Side-chain swaps in a minibinder against an archaeal nucleotidyl transferase domain protein

The target is the polymerase nucleotidyl transferase domain-containing protein from a Thermoproteota archaeon.

Target sequence: MRKGFLRRVREREERRISALRKILEDIKGKEIAIILFGSRARGESSASSDFDILAIVRDQRVSNELKEALRKERIPSDLHIFRLEEAKELLPSSSILLDALQEGLLLLDGLGIENLIEEAKNLKKRGIGRVKGGWKIAVS

Starting binder sequence: MEDEDLIFLIEENISLVEKALKEFKEHVKDNEEHKKIYKKLKKIFKKMKSDYLKEKKKENPDLKLHYKKHNDMVKKMLEFEEKLD

The predicted pose of the binder on its target:
């Protein structure tokens, strides 16, 4: 059968996405915000791309549950974890936070991070964020 | 990701590519241009698999590098399958 390889790769992708949805449902209601970012959020990914995930938490124990769930489901992920206060402090100087909060897809918001997202958008208006060929961040 | 996770993902990709190469062999048999590309991809993959197996035996293997390489091979195989269409 032609395209057997594409079919198998798509089936794996569908299983991974379905597993991620179940994980999000299982942690719904906890104090955690989850953002998908990077190439998948920009529509530049392929079916073999990792899931770039930002998790913002009030309590690190919630992030451990997410980490273990992603591992159990064999989801290839780059998980970046910040406490809410840490994210507020580091936002202007972190390319990860800038990428995720300016261009990412908010998958779950158990913290109410609208003010943090608005701050990231204001930084983008000031030229802090993704630029041609890289990132402009606030230093010092 | 832990080493165990990377090993699983790399070897899953290897299995996918091996199965694809078996299927592609029948799909390219009547086209000399496609046969040339198929032979190059097969040679590159066999080298990459051999390199991974050697690296896996090392005390501190660079599993992230090989995961990236084998992910890239999956992408190349998808591009080639599209051309066979």
């Amino acid at each position: 059968m032609r395209k057997g390889f594409l079919r198998r790769v798509r089936e794996r992708e569908e299983r991974r996405i379905s597993a991620l949805r179940k994980i999000l449902e299982d942690i719904k209601g906890k104090e955690i915000a989850i953002i998908l970012f990077g190439s998948r959020a920009r529509g530049e990914s392929s079916a073999s791309s990792d899931f770039d995930i930002l998790a913002i938490v009030r309590d690190q124990r919630v992030s451990n549950e997410l980490k273990e769930a992603l591992r159990k489901e064999r989801i290839p992920s780059d998980l970046h974890i910040f406490r809410l206060e840490e994210a507020k402090e580091l936002l202007p100087s972190s390319s990860i936070l800038l990428d995720a909060l300016q261009e990412g897809l908010l998958l779950l918001d158990g913290l109410g991070i609208e003010n943090l997202i608005e701050e990231a958008k204001n930084l983008k208006k000031r030229g802090i964020g993704r630029v041609k060929g890289g990132w402009k961040i606030a230093v010092s | 990701m832990e080493d165990e996770d990377l090993i699983f993902l790399i070897e899953e990709n290897i299995s996918l590519v091996e199965k694809a190469l078996k299927e592609f062999k029948e799909h390219v048999k009547d086209n000399e241009e496609h046969k040339k590309i198929y032979k190059k991809l097969k040679k590159i993959f066999k080298k990459m698999k051999s390199d991974y197996l050697k690296e896996k035996k090392k005390e501190n293997p660079d599993l992230k590098l090989h995961y990236k390489k084998h992910n890239d091979m999956v992408k190349k195989m998808l591009e080639f399958e599209e051309k066979l269409d």

Every structure and effect described here is a computed prediction, and no binding has been measured.

1. With E2N+L9M, the binder likely ranks alongside the starting design, which remains the template, the best design so far and the basis for the next step. Binder position 2 only grazes target R71 with either side chain. In the binder's first helix, L9 rests on target P76, and methionine reaches R74 as well, without evident benefit in this pair.

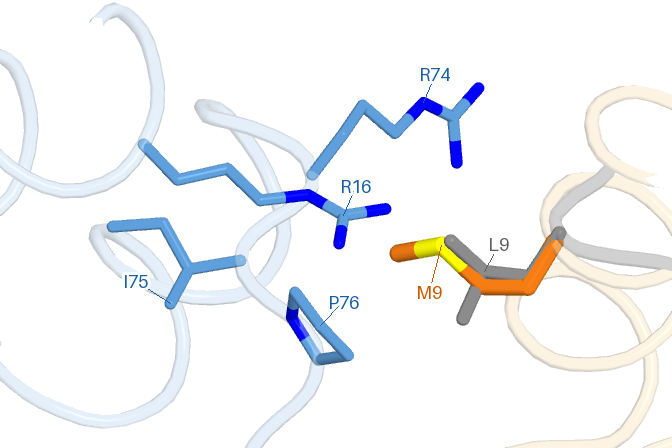
Binder swap L9M near target R16, R74, I75 and P76, with the old side chain in gray, the new one in orange and target residues in blue. Dashes in these pictures mark polar contacts in a single prediction; the discussion ignores those that don't recur across predictions.

2. The predicted verdict on E82D is unchanged binding. E82, in the binder's third helix, has no lasting contact with the target, while the shorter aspartate forms a salt bridge with target K3. Such a pair may gain little over leaving both charges in water. The swap is not kept.

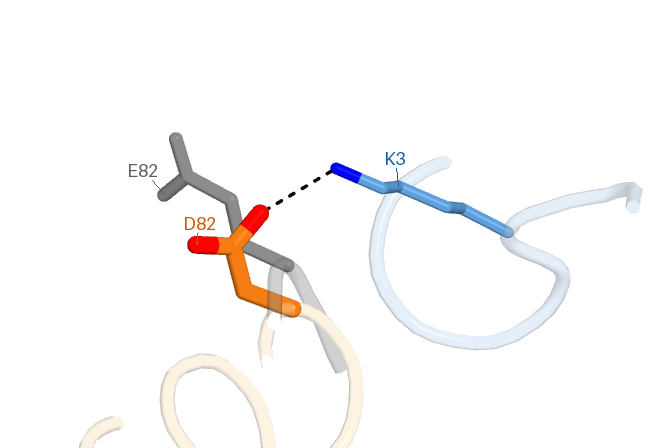
Binder swap E82D beside target K3.

3. The computed outcome of E4W+E81S for engagement of the target is a loss. Binder E81 hydrogen-bonds to the backbone of target K3, G4, F5 and L6, at the start of a helix, where free amide groups suit a carboxylate. Serine retains only contact with F5. Binder position 4 goes from brushing target R71 to lying against R74. The lost hydrogen bonds are a plausible cause, but neither swap is tested alone.

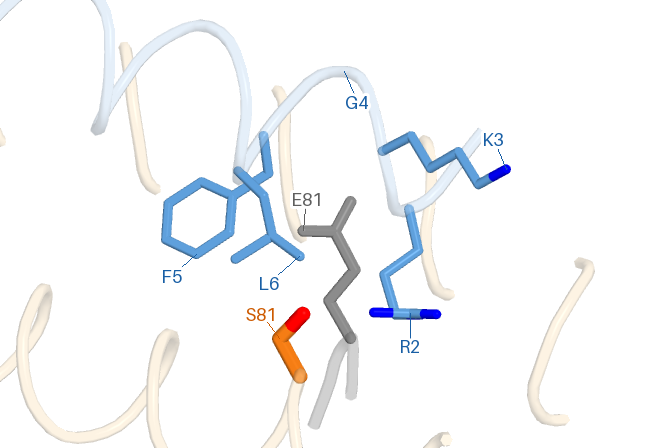
Binder swap E81S with target R2, K3, G4, F5 and L6.

4. The model says E12W+N13Q weakens the interface with the target. In the template, binder E12 forms salt bridges with target R12 and R16, and binder N13 hydrogen-bonds to R12. The variant sits in a different pose, with its W12 against target R10, E13, E14 and I17 and its Q13 lacking a steady partner. Replacing the acid with a bulky neutral ring may remove an anchor for the original pose.

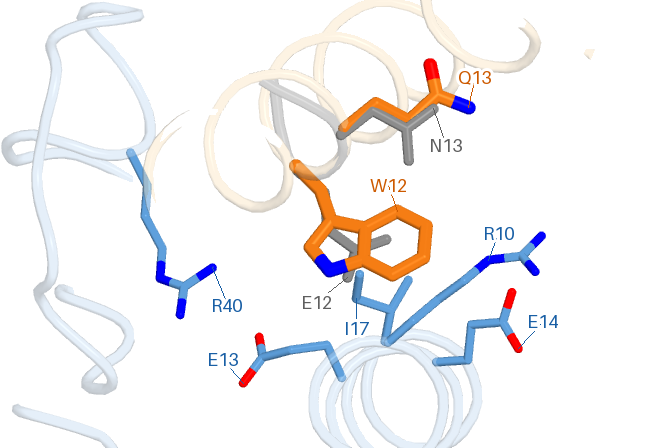
Binder swaps E12W+N13Q, with the old binder laid onto the new pose, near target R10, E13, E14, I17 and R40.

5. The predicted binding call for E23D+H27K is a loss. Binder position 23 keeps its salt bridge with target R8, and position 27 trades faint contact with target M1 and R2 for faint contact with K3 and G4. These contacts do not explain the drop, though an added lysine may be unwelcome near such a basic stretch.

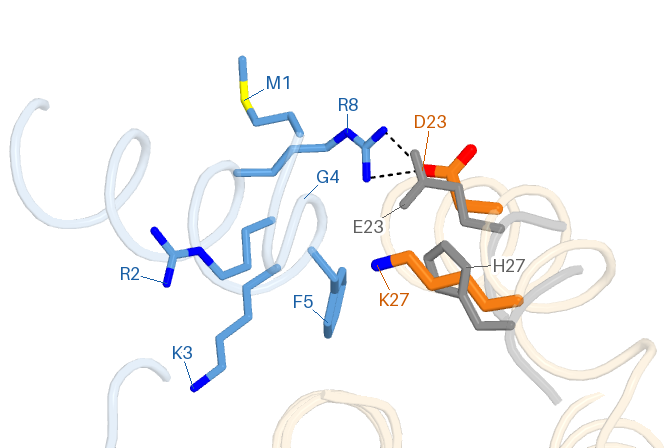
Binder swaps E23D+H27K with target M1, R2, K3, G4, F5 and R8.

6. The likely effect of M1N+K75L is that binding gets weaker. Binder M1 lies against target P76, whereas asparagine leaves the proline and only skims target R71. Binder K75 passes lightly by target S46 and S48, and leucine settles onto S48, as does binder N71. Losing nonpolar cover on the proline may outweigh these additions, although either swap could be responsible.

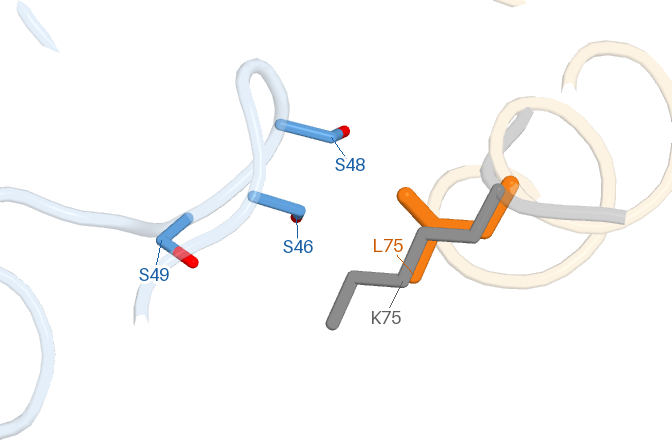
Binder swap K75L near target S46, S48 and S49.

7. With N71F, the binder likely ranks level with the template, which is still the starting design. Binder N71 hydrogen-bonds to the backbone of target S48, in a loop. Phenylalanine cannot make that bond and instead lays its ring against S48 and S49. Elsewhere, binder E12 leans on target R12 and binder E82 pairs with target K3. The exchange appears roughly even.

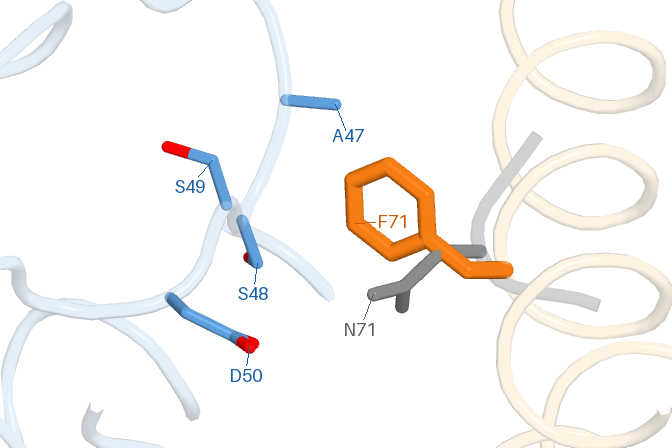
Binder swap N71F with target A47, S48, S49 and D50.

8. The modelled verdict on F8Y+E11D is improved binding, and this design becomes the template. The ring at binder position 8 sits against target R74 before and after, while position 11 has no stable target contact in either form. Binder D85 loses its hold on target K3. Tyrosine's polar, electron-rich ring may suit arginine better, but the contacts show no clear reason for the gain, and the credit belongs to the pair.

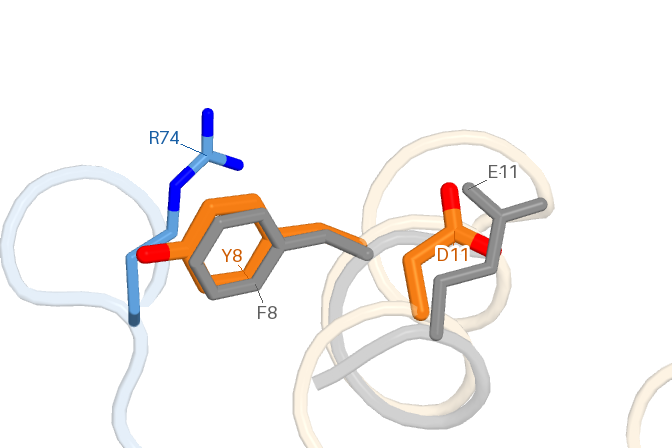
Binder swaps F8Y+E11D, shown with target R74.

9. On the new template, the predicted outcome of E82D for target engagement is no change. Binder E82 only brushes target K3, and aspartate again makes a salt bridge to it, while binder F24 comes against target F5. As in step 2, the added charge pair seems to count for little, so glutamate stays.

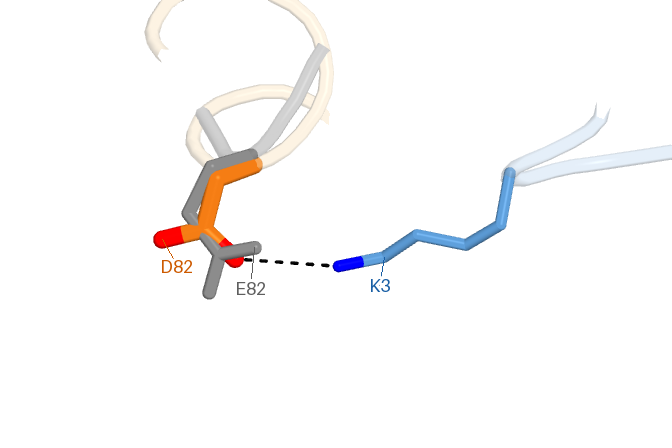
Binder swap E82D next to target K3.

10. The model says L9F strengthens the interface, and the swap is carried into the template. Where binder L9 meets only target P76, phenylalanine spans R74, I75 and P76. Binder F24 and D85 also pick up contact with target F5 and K3, respectively. This swap is made alone, so the gain is its own. A broad, rigid ring probably covers this loop better than leucine or the flexible methionine of step 1, neither of which engages I75.

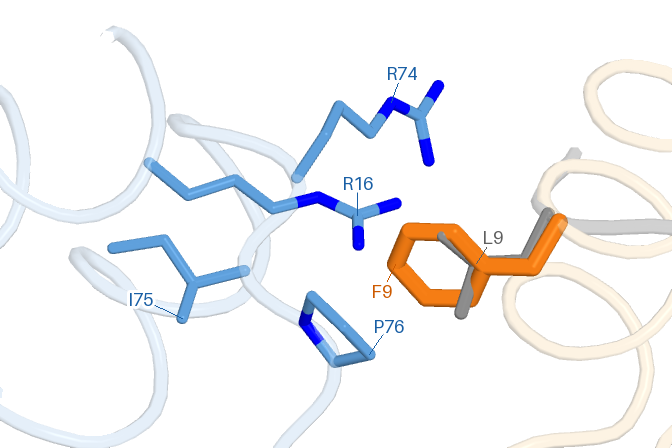
Binder swap L9F with target R16, R74, I75 and P76.

11. The computed binding call for L78V+E81W is no change, and the template stands. Valine at binder position 78 keeps leucine's contacts with target F5, L6 and V9. Tryptophan gives up the backbone hydrogen bonds of binder E81 but lies against target R2, F5 and L6. Those bonds are therefore not indispensable. A large aromatic surface may compensate where the small serine of step 3 cannot, though the accompanying swaps blur the comparison.

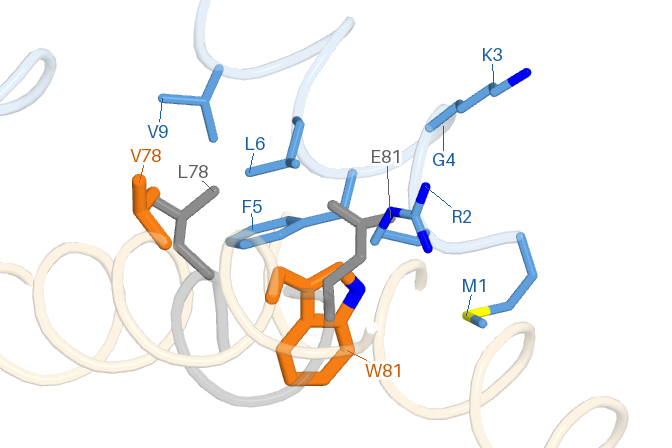
Binder swaps L78V+E81W with target M1, R2, K3, G4, F5, L6 and V9.

12. The likely effect of N71H is that binding gets neither stronger nor weaker. In this template, binder N71 makes only passing contact with target S48. Histidine rests on that serine and hydrogen-bonds to its backbone, and binder H27 gains contact with target R2. Together with step 7, this suggests that position 71 is tolerant but offers little leverage. Asparagine stays.

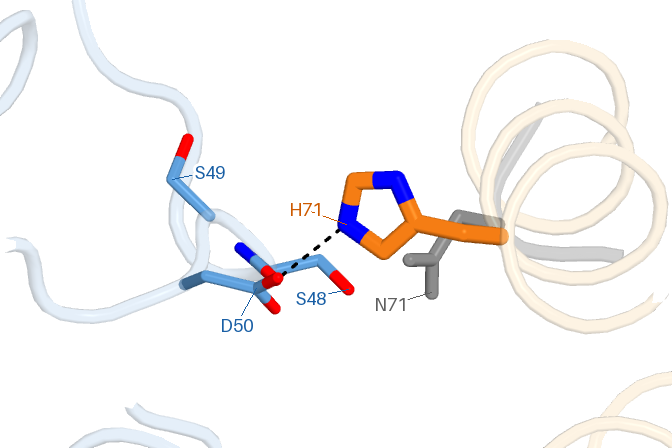
Binder swap N71H near target S48, S49 and D50.

13. With L16Y+E81K, the binder likely ranks below the template. Binder L16 touches target R12, and tyrosine extends this to F5, R8 and V9. Lysine at binder position 81, however, holds no steady contact, and binder V74 and L78 lose touch with target F5 and L6, respectively. A positive charge is probably a poor match for the start of a helix beside target R2 and K3. Whether the tyrosine helps or harms cannot be separated out.

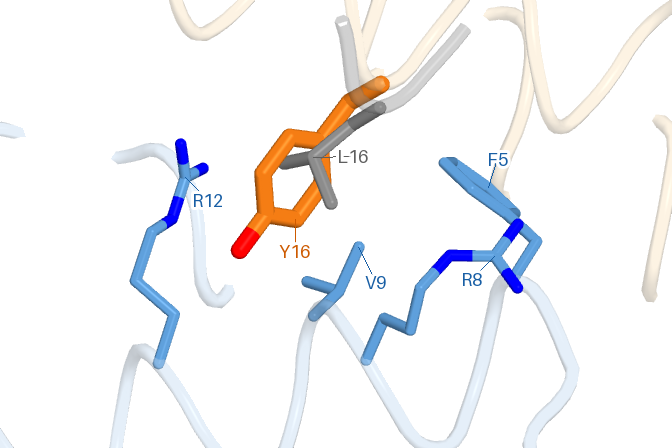
Binder swap L16Y with target F5, R8, V9 and R12.

14. The predicted verdict on E82Q is unchanged binding, so the swap is set aside. Glutamine hydrogen-bonds to target K3, which binder E82 only grazes. Glutamate, aspartate and glutamine all fare alike here, suggesting that neither the charge nor this link to the lysine matters much.

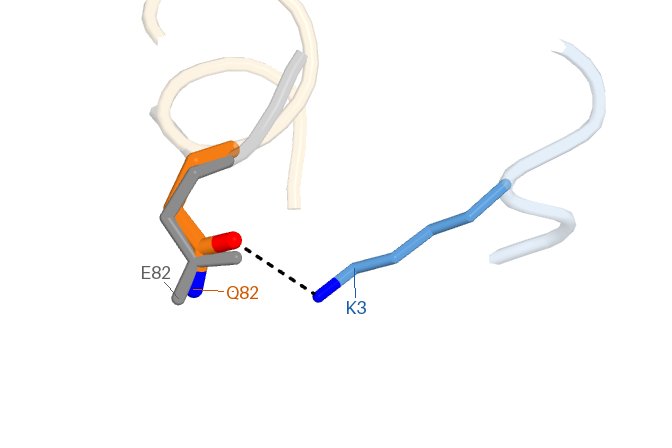
Binder swap E82Q beside target K3.

15. For engagement of the target, the expected outcome of N13V is no change, and the template is retained. Valine loses the hydrogen bond from binder N13 to target R12 and scarcely reaches that arginine. Among other shifts, binder E12 settles against R12, which may compensate. The bond appears dispensable, pointing to E12W as the likelier cause of the loss in step 4 without proving it.

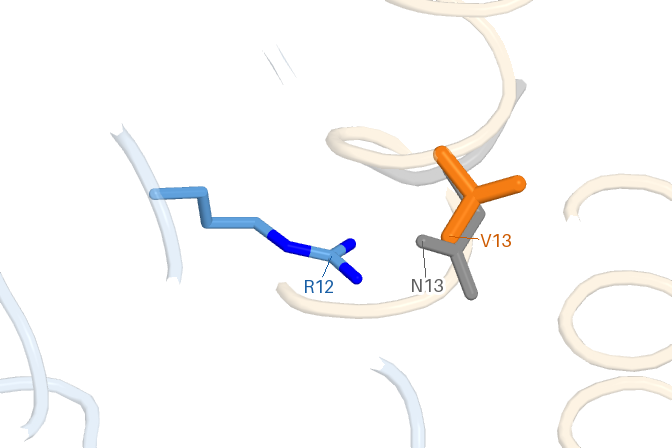
Binder swap N13V beside target R12.

16. The model says M77L leaves the interface intact. Methionine and leucine at binder position 77 both sit against target F5, and binder L16 adds contact with target R8. Either nonpolar side chain seems to serve the phenyl ring equally well, and the template keeps methionine.

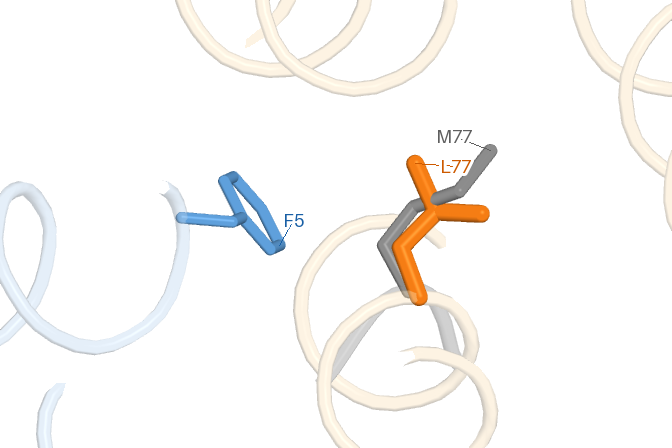
Binder swap M77L beside target F5.

The best design overall is the template from step 10, carrying F8Y+L9F+E11D. It is predicted to be a far better binder than the starting design, and its interface is modelled with confidence.

Final binder sequence: MEDEDLIYFIDENISLVEKALKEFKEHVKDNEEHKKIYKKLKKIFKKMKSDYLKEKKKENPDLKLHYKKHNDMVKKMLEFEEKLD

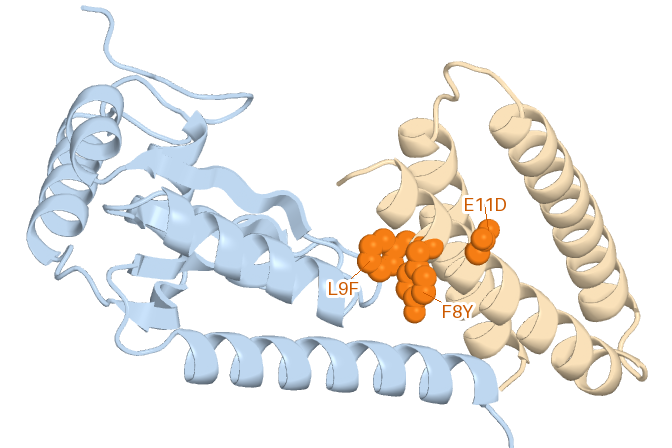
The whole final complex, with the target in pale blue, the binder in pale orange and the side chains changed by F8Y+L9F+E11D as orange spheres.

The predictions favor aromatic side chains against the target loop from R74 to P76. Phenylalanine at binder position 9 has the clearest support, while tyrosine at position 8 is favored together with aspartate at 11. Target F5 sits among nonpolar binder residues A20, F24, V74, M77 and L78. Conservative swaps at 77 and 78 are tolerated, the latter tested only in a pair.

The favored design also meets the target's arginines with acids: binder E4 and D5 pair with target R71, D5 with R74, E12 with R12 and R16, and E23 with R8. Binder position 81 appears to need a side chain that engages the start of the target's first helix, either glutamate through hydrogen bonds or tryptophan through packing.

The predictions disfavor serine or lysine at binder position 81, tryptophan at 12, and the combinations E23D+H27K and M1N+K75L, though all these warnings come from paired swaps. Binder positions 13, 71 and 82 accept the single swaps tried without predicted benefit, so a new hydrogen bond or salt bridge there is not enough reason to prefer a design.